A GNAT family N-acetyltransferase from Actinomycetes poses a problem of mixed chemistry: the site combines nonpolar patches, exposed backbone and charged side chains. A binder must cover the greasy surfaces without stranding polar groups. All structures and binding effects here are computed, not measured.

Target: MTATSTGPGTTGVDDPALDNPSWSALTGAHAHLAEGGDLARRYPADVSPITGVRSWTDPGVWDAIAALVGPGGHFSAPPVGVEPPHGWTVEARVEGVQLVETEHLVTRPDPEAVVLGADDVPEMLALVERSRPGPFEARTYLLGRYVGFRDDDGRLVAMAGERLRPAGWTEISAVTTDPDHRGRGLASRLVRDVAFHVQERGDRAFLHAAAQNVGAIGVYERLGFALRHRPTFGSLRAPG

Starting binder: RLLEDLSIEELEKLDEDELISLVAEFMNKASSEEFEELKKIMKKFSKKNKKLNRILYYFFEYFFDDDDFDDDE

Predicted structure:
């Protein structure tokens, strides 16, 4: 009889902060970045597209979202447990997975990893540009600690960072490796370093991935993460 | 649906809502092998059309982590 790190939904972690992590982050560790009020919030566009609501059943939540995004504006969350009012469009729903650290997660500081800050933003943007077709904005680094590897010429060739910070947890994200440096274990080393410093601050590490991204899920499971939850992500568009 | 039915020319004709919906449909229905091909197509398309990166940010930030780990474990 052996507990395994590969069992979906077997961790049993029951933490409301992980059920609504964007709201926990936008009202907690990231409140200083948050736009919006008591019912709906978002990050600035040059930080992240992520949004959150306190509850989809709050009276006035739809008015709060409409005020935040403006007529015809987009809100990066699908409604949960409710039907949207007339005039609203659910543009997409996409299934994801939420993986959380287990006792098997190996963390270690990496002596070659360097902390990245404001002066490194042009290089971070360039690394994303040449490495993957994903957004990374000029102020995304403000979400948390970012680290990277530089080659012998000082060029940034890999990075990883933090994203959501719900109470007691920190999300690992923005894992990016220059195409010419892939296959060398750099991403795993950076994930271990980020997770080490998450643990040093008293948090536990977690992450999200697409449900179909079996390759990435497998790597994270081998690193010591386990499935906790299968959230739905998506987008709404306001009337007008 | 065959991912190769999606030409870059056809994707460029879609408005924002249509492109968001199409990408979400593929992400939800794709096998793991098809998901890897979607990532490659979107890398090529986003290199050609940088505004697409902003439109698809909602999904790709959650889903297009760099998965080229060479794990030494």
């Amino acid at each position: 009889m052996t507990a395994t790190s590969t069992g979906p939904g077997t961790t049993g972690v029951d933490d409301p902060a992980l059920d609504n992590p964007s709201w926990s982050a936008l009202t907690g560790a990231h409140a200083h970045l948050a736009e919006g009020g008591d019912l709906a919030r978002r990050y600035p566009a040059d930080v992240s597209p992520i949004t959150g609501v306190r509850s989809w059943t709050d009276p006035g939540v739809w008015d709060a979202i409409a005020a935040l995004v403006g007529p015809g504006g987009h809100f990066s969350a699908p409604p949960v447990g409710v039907e949207p009012p007339h005039g609203w469009t659910v543009e997409a729903r996409v299934e994801g997975v939420q993986l959380v650290e287990t006792e098997h997660l190996v963390t270690r500081p990496d002596p070659e990893a360097v902390v990245l800050g404001a002066d490194d933003v042009p290089e971070m943007l360039a690394l994303v540009e040449r490495s993957r077709p994903g957004p990374f904005e000029a102020r995304t680094y403000l979400l948390g600690r970012y680290v990277g590897f530089r080659d012998d010429d000082g060029r940034l060739v890999a990075m990883a960072g933090e994203r959501l910070r719900p109470a007691g947890w920190t999300e690992i994200s923005a894992v990016t490796t220059d195409p010419d440096h892939r296959g060398r274990g750099l991403a795993s080393r950076l994930v271990r370093d980020v997770a080490f410093h998450v643990q040093e601050r008293g948090d536990r590490a977690f992450l999200h991935a697409a449900a179909q991204n079996v390759g990435a899920i497998g790597v994270y499971e081998r690193l010591g993460f386990a499935l906790r939850h299968r959230p739905t992500f998506g987008s709404l568009r306001a009337p007008g | 649906r065959l991912l190769e039915d999606l030409s870059i020319e056809e994707l460029e004709k879609l408005d924002e809502d249509e492109l968001i919906s199409l990408v979400a449909e593929f992400m939800n229905k794709a096998s793991s092998e098809e998901f890897e091909e979607l990532k490659k197509i979107m890398k090529k398309f986003s290199k050609k059309n940088k505004k697409l990166n902003r439109i698809l940010y909602y999904f790709f930030e959650y889903f297009f982590d760099d998965d080229d780990f060479d794990d030494d474990e």

The starting binder is the first lead. Substitutions are always in the binder, and the partners they contact belong to the target.

## Step 1: Bulkier side chains

Problem: What happens on changing Ala24 to Lys, Lys50 to Arg and Phe63 to Trp?

Solution: The variant is predicted to bind far worse and is dropped. Ala24 had rested on target Ala92, and Phe63 against Val94, Ala210 and Phe233. Crowding is plausible, but with no reliable pose the cause stays uncertain.

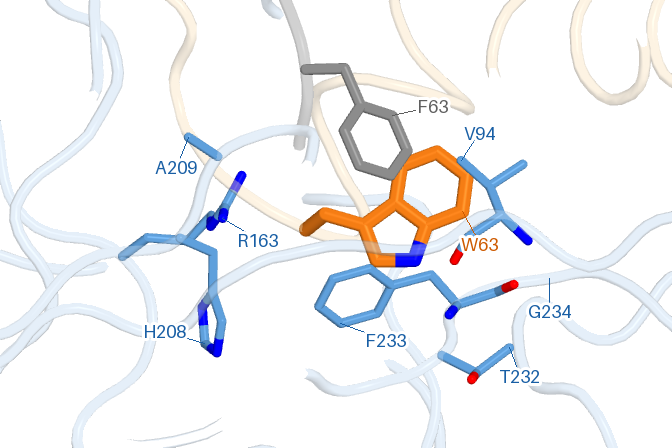
Phe63 to Trp, overlaid on the earlier pose near Val94 and Phe233, with the old side chain gray, the new orange and target residues blue. Only one of the repeated predictions is pictured each time, with dashes for its possible hydrogen bonds; the description keeps to bonds found in a majority of the models.

## Step 2: A hydroxyl in helix 4

Problem: Does changing Tyr62 to Phe matter?

Solution: Predicted binding is about the same, so Tyr stays. The ring loses target His208 but keeps Ile50, Arg163 and Phe233, suggesting that the hydroxyl adds little here.

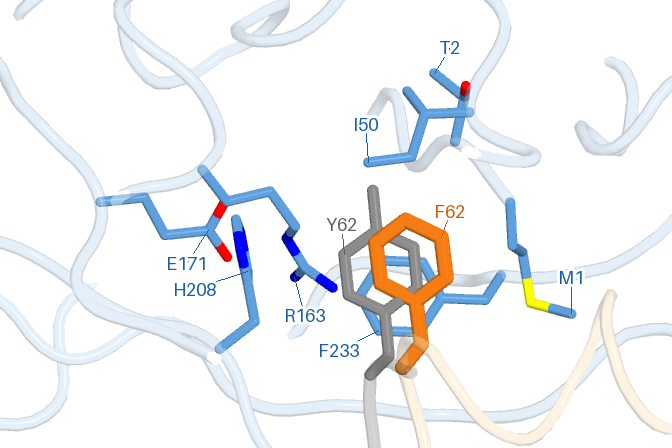
Tyr62 to Phe beside target Ile50, Arg163 and Phe233.

## Step 3: Four aromatic positions

Problem: How do Phe35 to Tyr, Tyr58 to Ile, Phe64 to Asn and Phe69 to Leu fare?

Solution: The modelled interface improves, giving a new lead with a shifted pose. Residue 64 leaves target Pro133 and, as Asn, hydrogen bonds to the backbone of Ile172, Ala174, Val175 and His208. Ile58 moves from Pro49 and His74 to Gly234 and Ser235, Tyr35 keeps its predecessor's partners, and the smaller Leu69 retains Ala187, Val219 and Tyr220. Satisfying exposed backbone may help, though no substitution is tested alone.

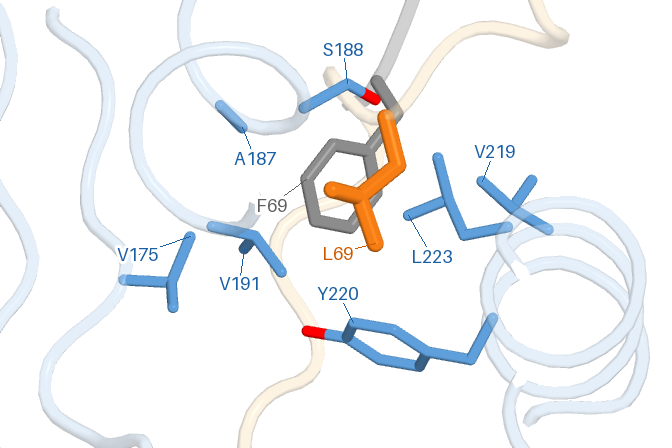
Phe69 to Leu among target Ala187, Val219 and Tyr220.

## Step 4: Charges on helix 4

Problem: What follows from Phe26 to Asn, Tyr57 to Lys and Glu61 to Ala?

Solution: This combination is predicted to bind better and is carried forward. Lys57 keeps target Pro135 and adds a salt bridge to Glu137. Ala61 gives up a salt bridge to Arg163, retains its backbone hydrogen bond there and meets Pro49, a nonpolar match for its methyl. Residue 26 has no lasting contact either way.

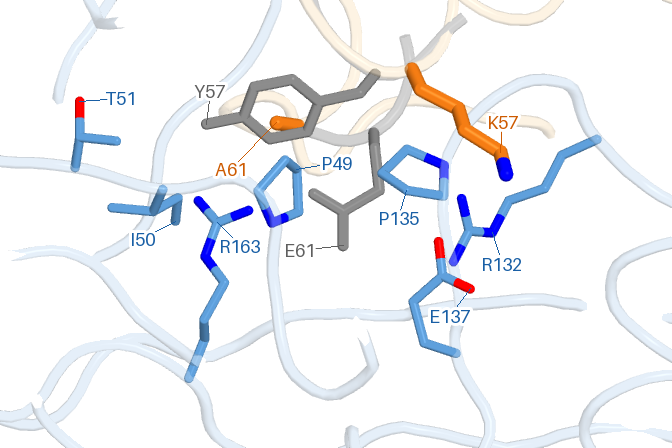
Glu61 to Ala and Tyr57 to Lys near target Pro49, Pro135, Glu137 and Arg163.

## Step 5: An acid in the tail

Problem: What does Asp70 to Ser do?

Solution: Predicted binding hardly changes, and Asp remains. Ser trades hydrogen bonds to the backbone of target Gly183 and Gly185 for contact with Gly215, while binder Asp68 gains a bond to Ala187, perhaps compensating.

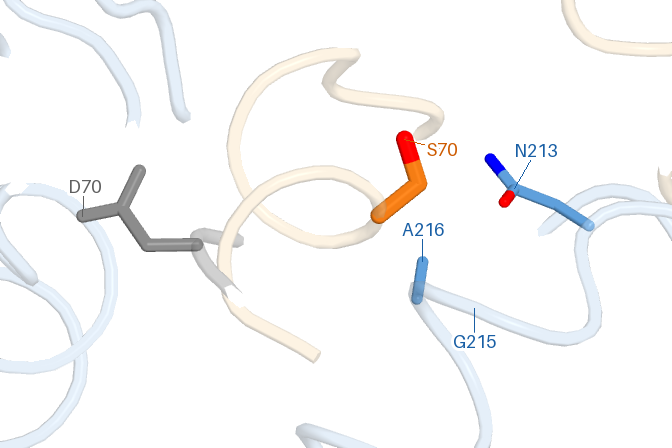
Asp70 to Ser near target Gly215, with the old binder overlaid on the new pose.

## Step 6: Hydrophobic shapes

Problem: Where do Lys39 to Tyr, Phe63 to Leu and Leu69 to Ile take the design?

Solution: The modelled interface deteriorates, so the current lead stands. Tyr39 reaches target Arg132 and Ile69 adds Ala187, but Leu63 loses Val94, Glu95 and Gly96. Leucine may be too small to span what the ring covered.

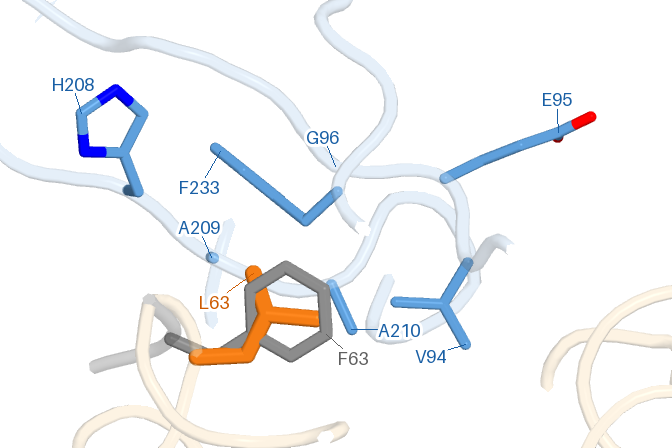
Phe63 to Leu near target Val94, Ala210 and Phe233.

## Step 7: Helix 2 and the sheet

Problem: What comes of Asp17 to Thr and Ile20 to Phe?

Solution: The pair is predicted to bind better and joins the lead. Asp17 had paired with target Arg237 but sat beside the like-charged Glu91; neutral Thr hydrogen bonds to both. Phe20 keeps Glu91 and exchanges Ala92 for His74 and Ser235. Less repulsion and broader packing may both contribute.

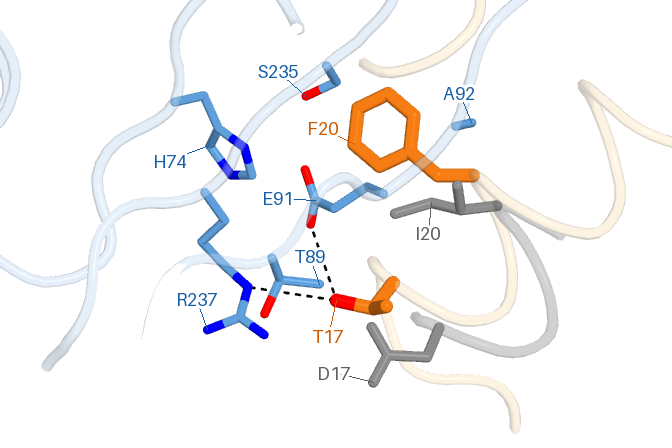
Ile20 to Phe and Asp17 to Thr near target His74, Glu91, Ser235 and Arg237.

## Step 8: Aliphatic side chains

Problem: How does the lead respond to Leu56 to Met, Lys57 to Leu and Phe59 to Ile?

Solution: The prediction is essentially level, and none is kept. Met56 settles against target Pro133, while Ile59 holds Val94 but loses Ala92. Leu57 covers Pro135 as Lys did, suggesting that this contact needs only hydrocarbon.

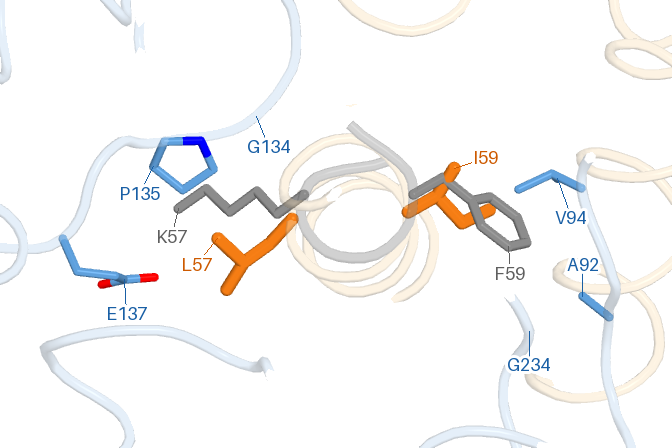
Lys57 to Leu and Phe59 to Ile near target Ala92, Val94 and Pro135.

## Step 9: Polar replacements

Problem: What results from Phe20 to His, Tyr35 to Arg and Arg54 to Gln?

Solution: The modelled interface deteriorates sharply, and the variant is discarded. His20 keeps only target Glu91, and Arg35 only Asn213, losing Ala210 and Gln212. Residue 54 had little contact to lose, so reduced aromatic packing is the likelier cause.

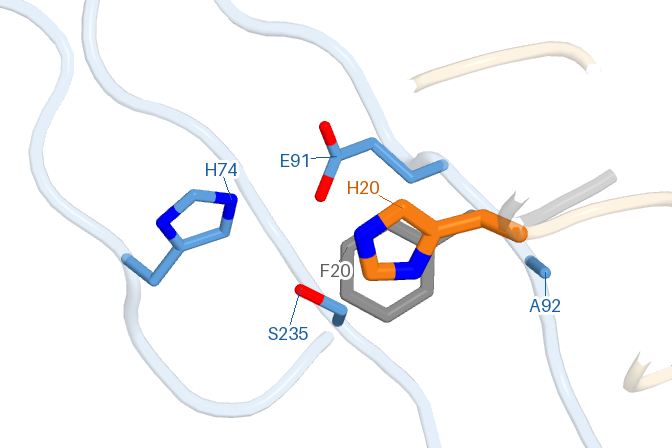
Phe20 to His beside target His74, Glu91 and Ser235.

## Step 10: Size and branching

Problem: What is the effect of Ala30 to Leu, Lys57 to Arg, Tyr62 to Ile and Leu69 to Phe?

Solution: Predicted binding is far worse, leaving the current lead in place. Arg57 gains a salt bridge to target Glu129, Ile62 still meets Phe233, Phe69 loses Ala216, and residue 30 still only grazes Gln212. These contacts do not explain so large a decline.

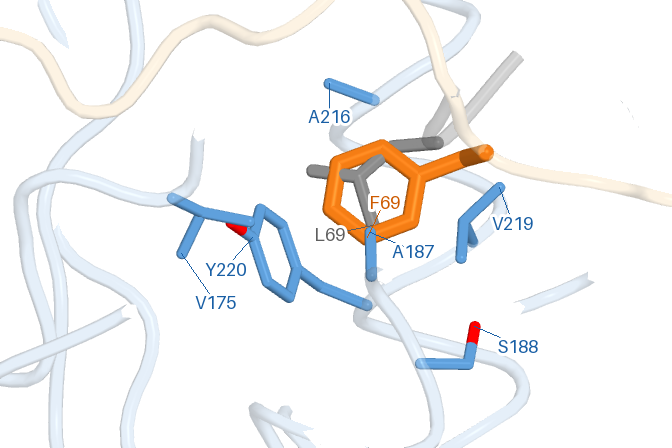
Leu69 to Phe among target Ala187, Ala216, Val219 and Tyr220.

## Step 11: Rearranging charges

Problem: How do Glu16 to Lys, Thr17 to Glu, Glu36 to Gln and Asp66 to Glu play out?

Solution: The set is predicted to bind worse and is dropped. Gln36 bonds to target Asn213 and Glu66 pairs with Arg182, but residues 16 and 17 lose their hydrogen bonds to His74, Glu91 and Arg237. An acid at 17 probably restores repulsion with Glu91.

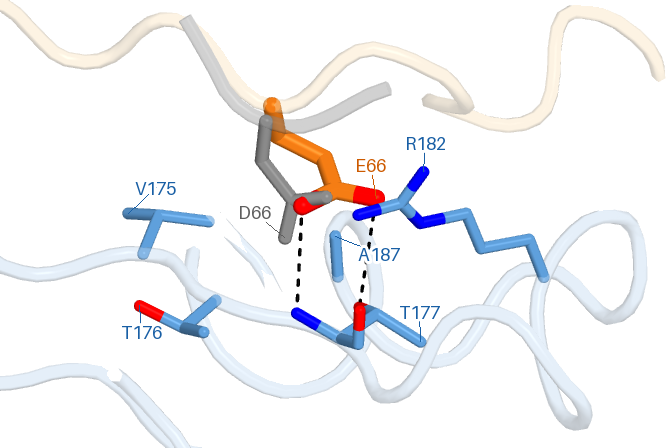
Asp66 to Glu near target Val175, Thr176 and Arg182.

## Step 12: Helices and loop

Problem: What happens with Ala24 to Thr, Leu56 to Lys, Asp65 to Ser and Asp66 to Ala?

Solution: The modelled interface deteriorates, and none is adopted. Branched Thr24 only brushes target Ala92, where alanine sat snugly, while Lys56 meets Pro133. Ser65 swaps Asn213 for bonds to His208 and Tyr220, and Ala66 moves from Val175 and Thr176 to Ala209, Asn213 and Tyr220. No single cause stands out.

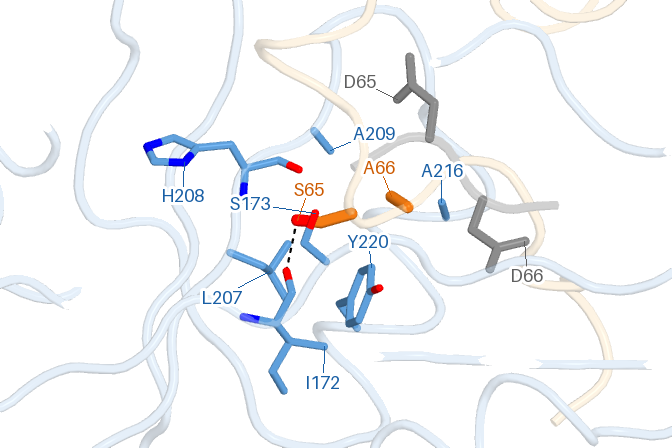
Asp66 to Ala and Asp65 to Ser near target His208, Ala209 and Tyr220, with the old binder overlaid on the new pose.

## Step 13: A charge reversal

Problem: What does Asp66 to Lys do alone?

Solution: It is predicted to bind better and enters the lead. The residue leaves target Val175 and Thr176 to lie along Gly215, Ala216 and Val219. With no salt bridge formed, the benefit may come from lysine's hydrocarbon stem, or from easing repulsion within the binder's acidic tail.

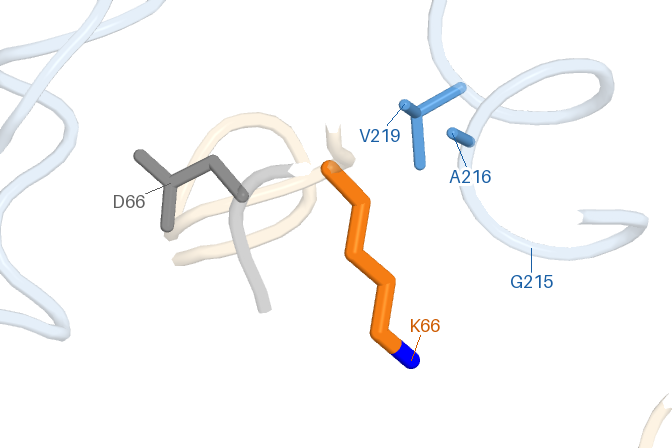
Asp66 to Lys along target Gly215, Ala216 and Val219, with the old binder overlaid on the new pose.

## Step 14: Smaller side chains

Problem: How do Met27 to Val, Tyr62 to Phe and Lys66 to Asp compare?

Solution: Predicted binding is worse, so the current lead stays. Val27 preserves its contacts with target Val94 and Gln212, but Phe62 loses Ile50 and hydrogen bonds to Ser76 and Arg163. Asp66 abandons the helix patch for Asn213, undoing the previous gain and probably contributing to the decline.

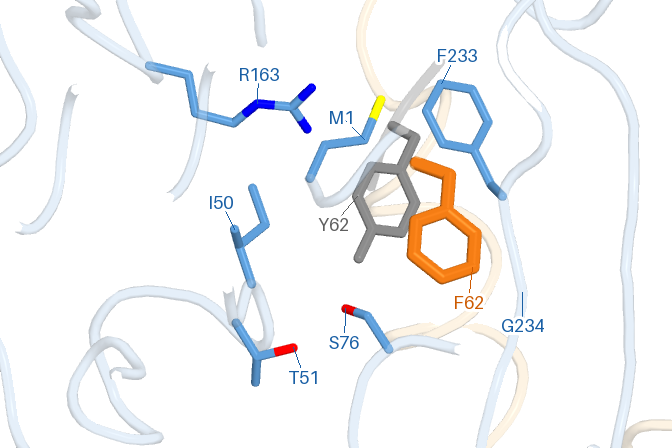
Tyr62 to Phe near target Ile50, Ser76, Arg163 and Phe233.

## Step 15: A ring in helix 3

Problem: What follows from Tyr35 to Gln?

Solution: The modelled interface deteriorates greatly, and Tyr is retained. Gln loses target Ala210, Gln212 and Asn213, and binder Glu16 and Thr17 lose hydrogen bonds too. Since Phe also covered this patch and Arg mostly did not, an aromatic ring appears to anchor it.

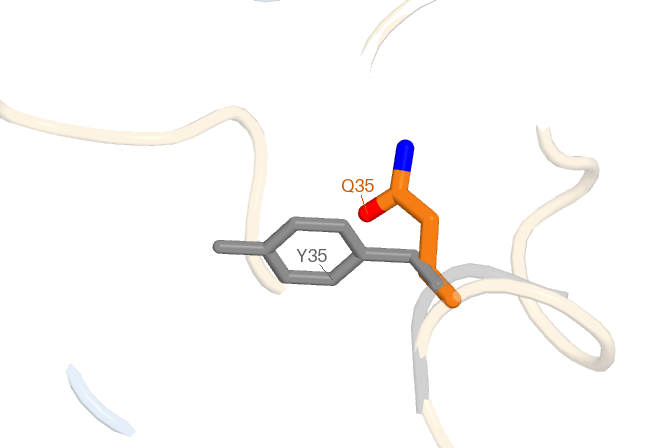
Tyr35 to Gln, with the old binder overlaid on the new pose and no target residue near enough to draw.

## What this target wants

The best design comes from step 13, combines the substitutions of steps 3, 4, 7 and 13, and is predicted to bind far better than the start.

Final binder: RLLEDLSIEELEKLDETELFSLVAENMNKASSEEYEELKKIMKKFSKKNKKLNRILKIFFAYFNDKDDLDDDE

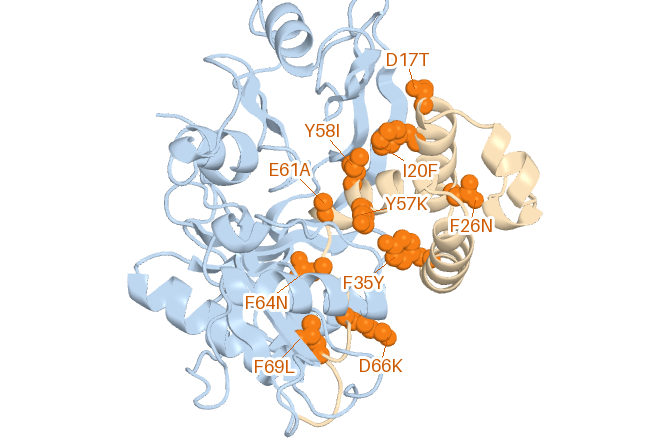
The final complex, with the target pale blue, the binder pale orange and substituted side chains as orange spheres.

The predictions favor aromatic rings at binder position 35, against target Ala210, Gln212 and Asn213; at 20, by His74 and Ser235; and at 62 and 63, around Phe233. They favor neutral Thr17 beside Glu91, small Ala24 and Ala61, Asn64 near His208, and Lys66 and Leu69 against the helix bearing Val219. Only the preferences at 35 and 66 rest on single substitutions; the others are inferred from combinations.

The models suggest avoiding polar replacements for the rings at 20 and 35, resizing Phe63, enlarging Ala24, and placing acids at 17 or 66.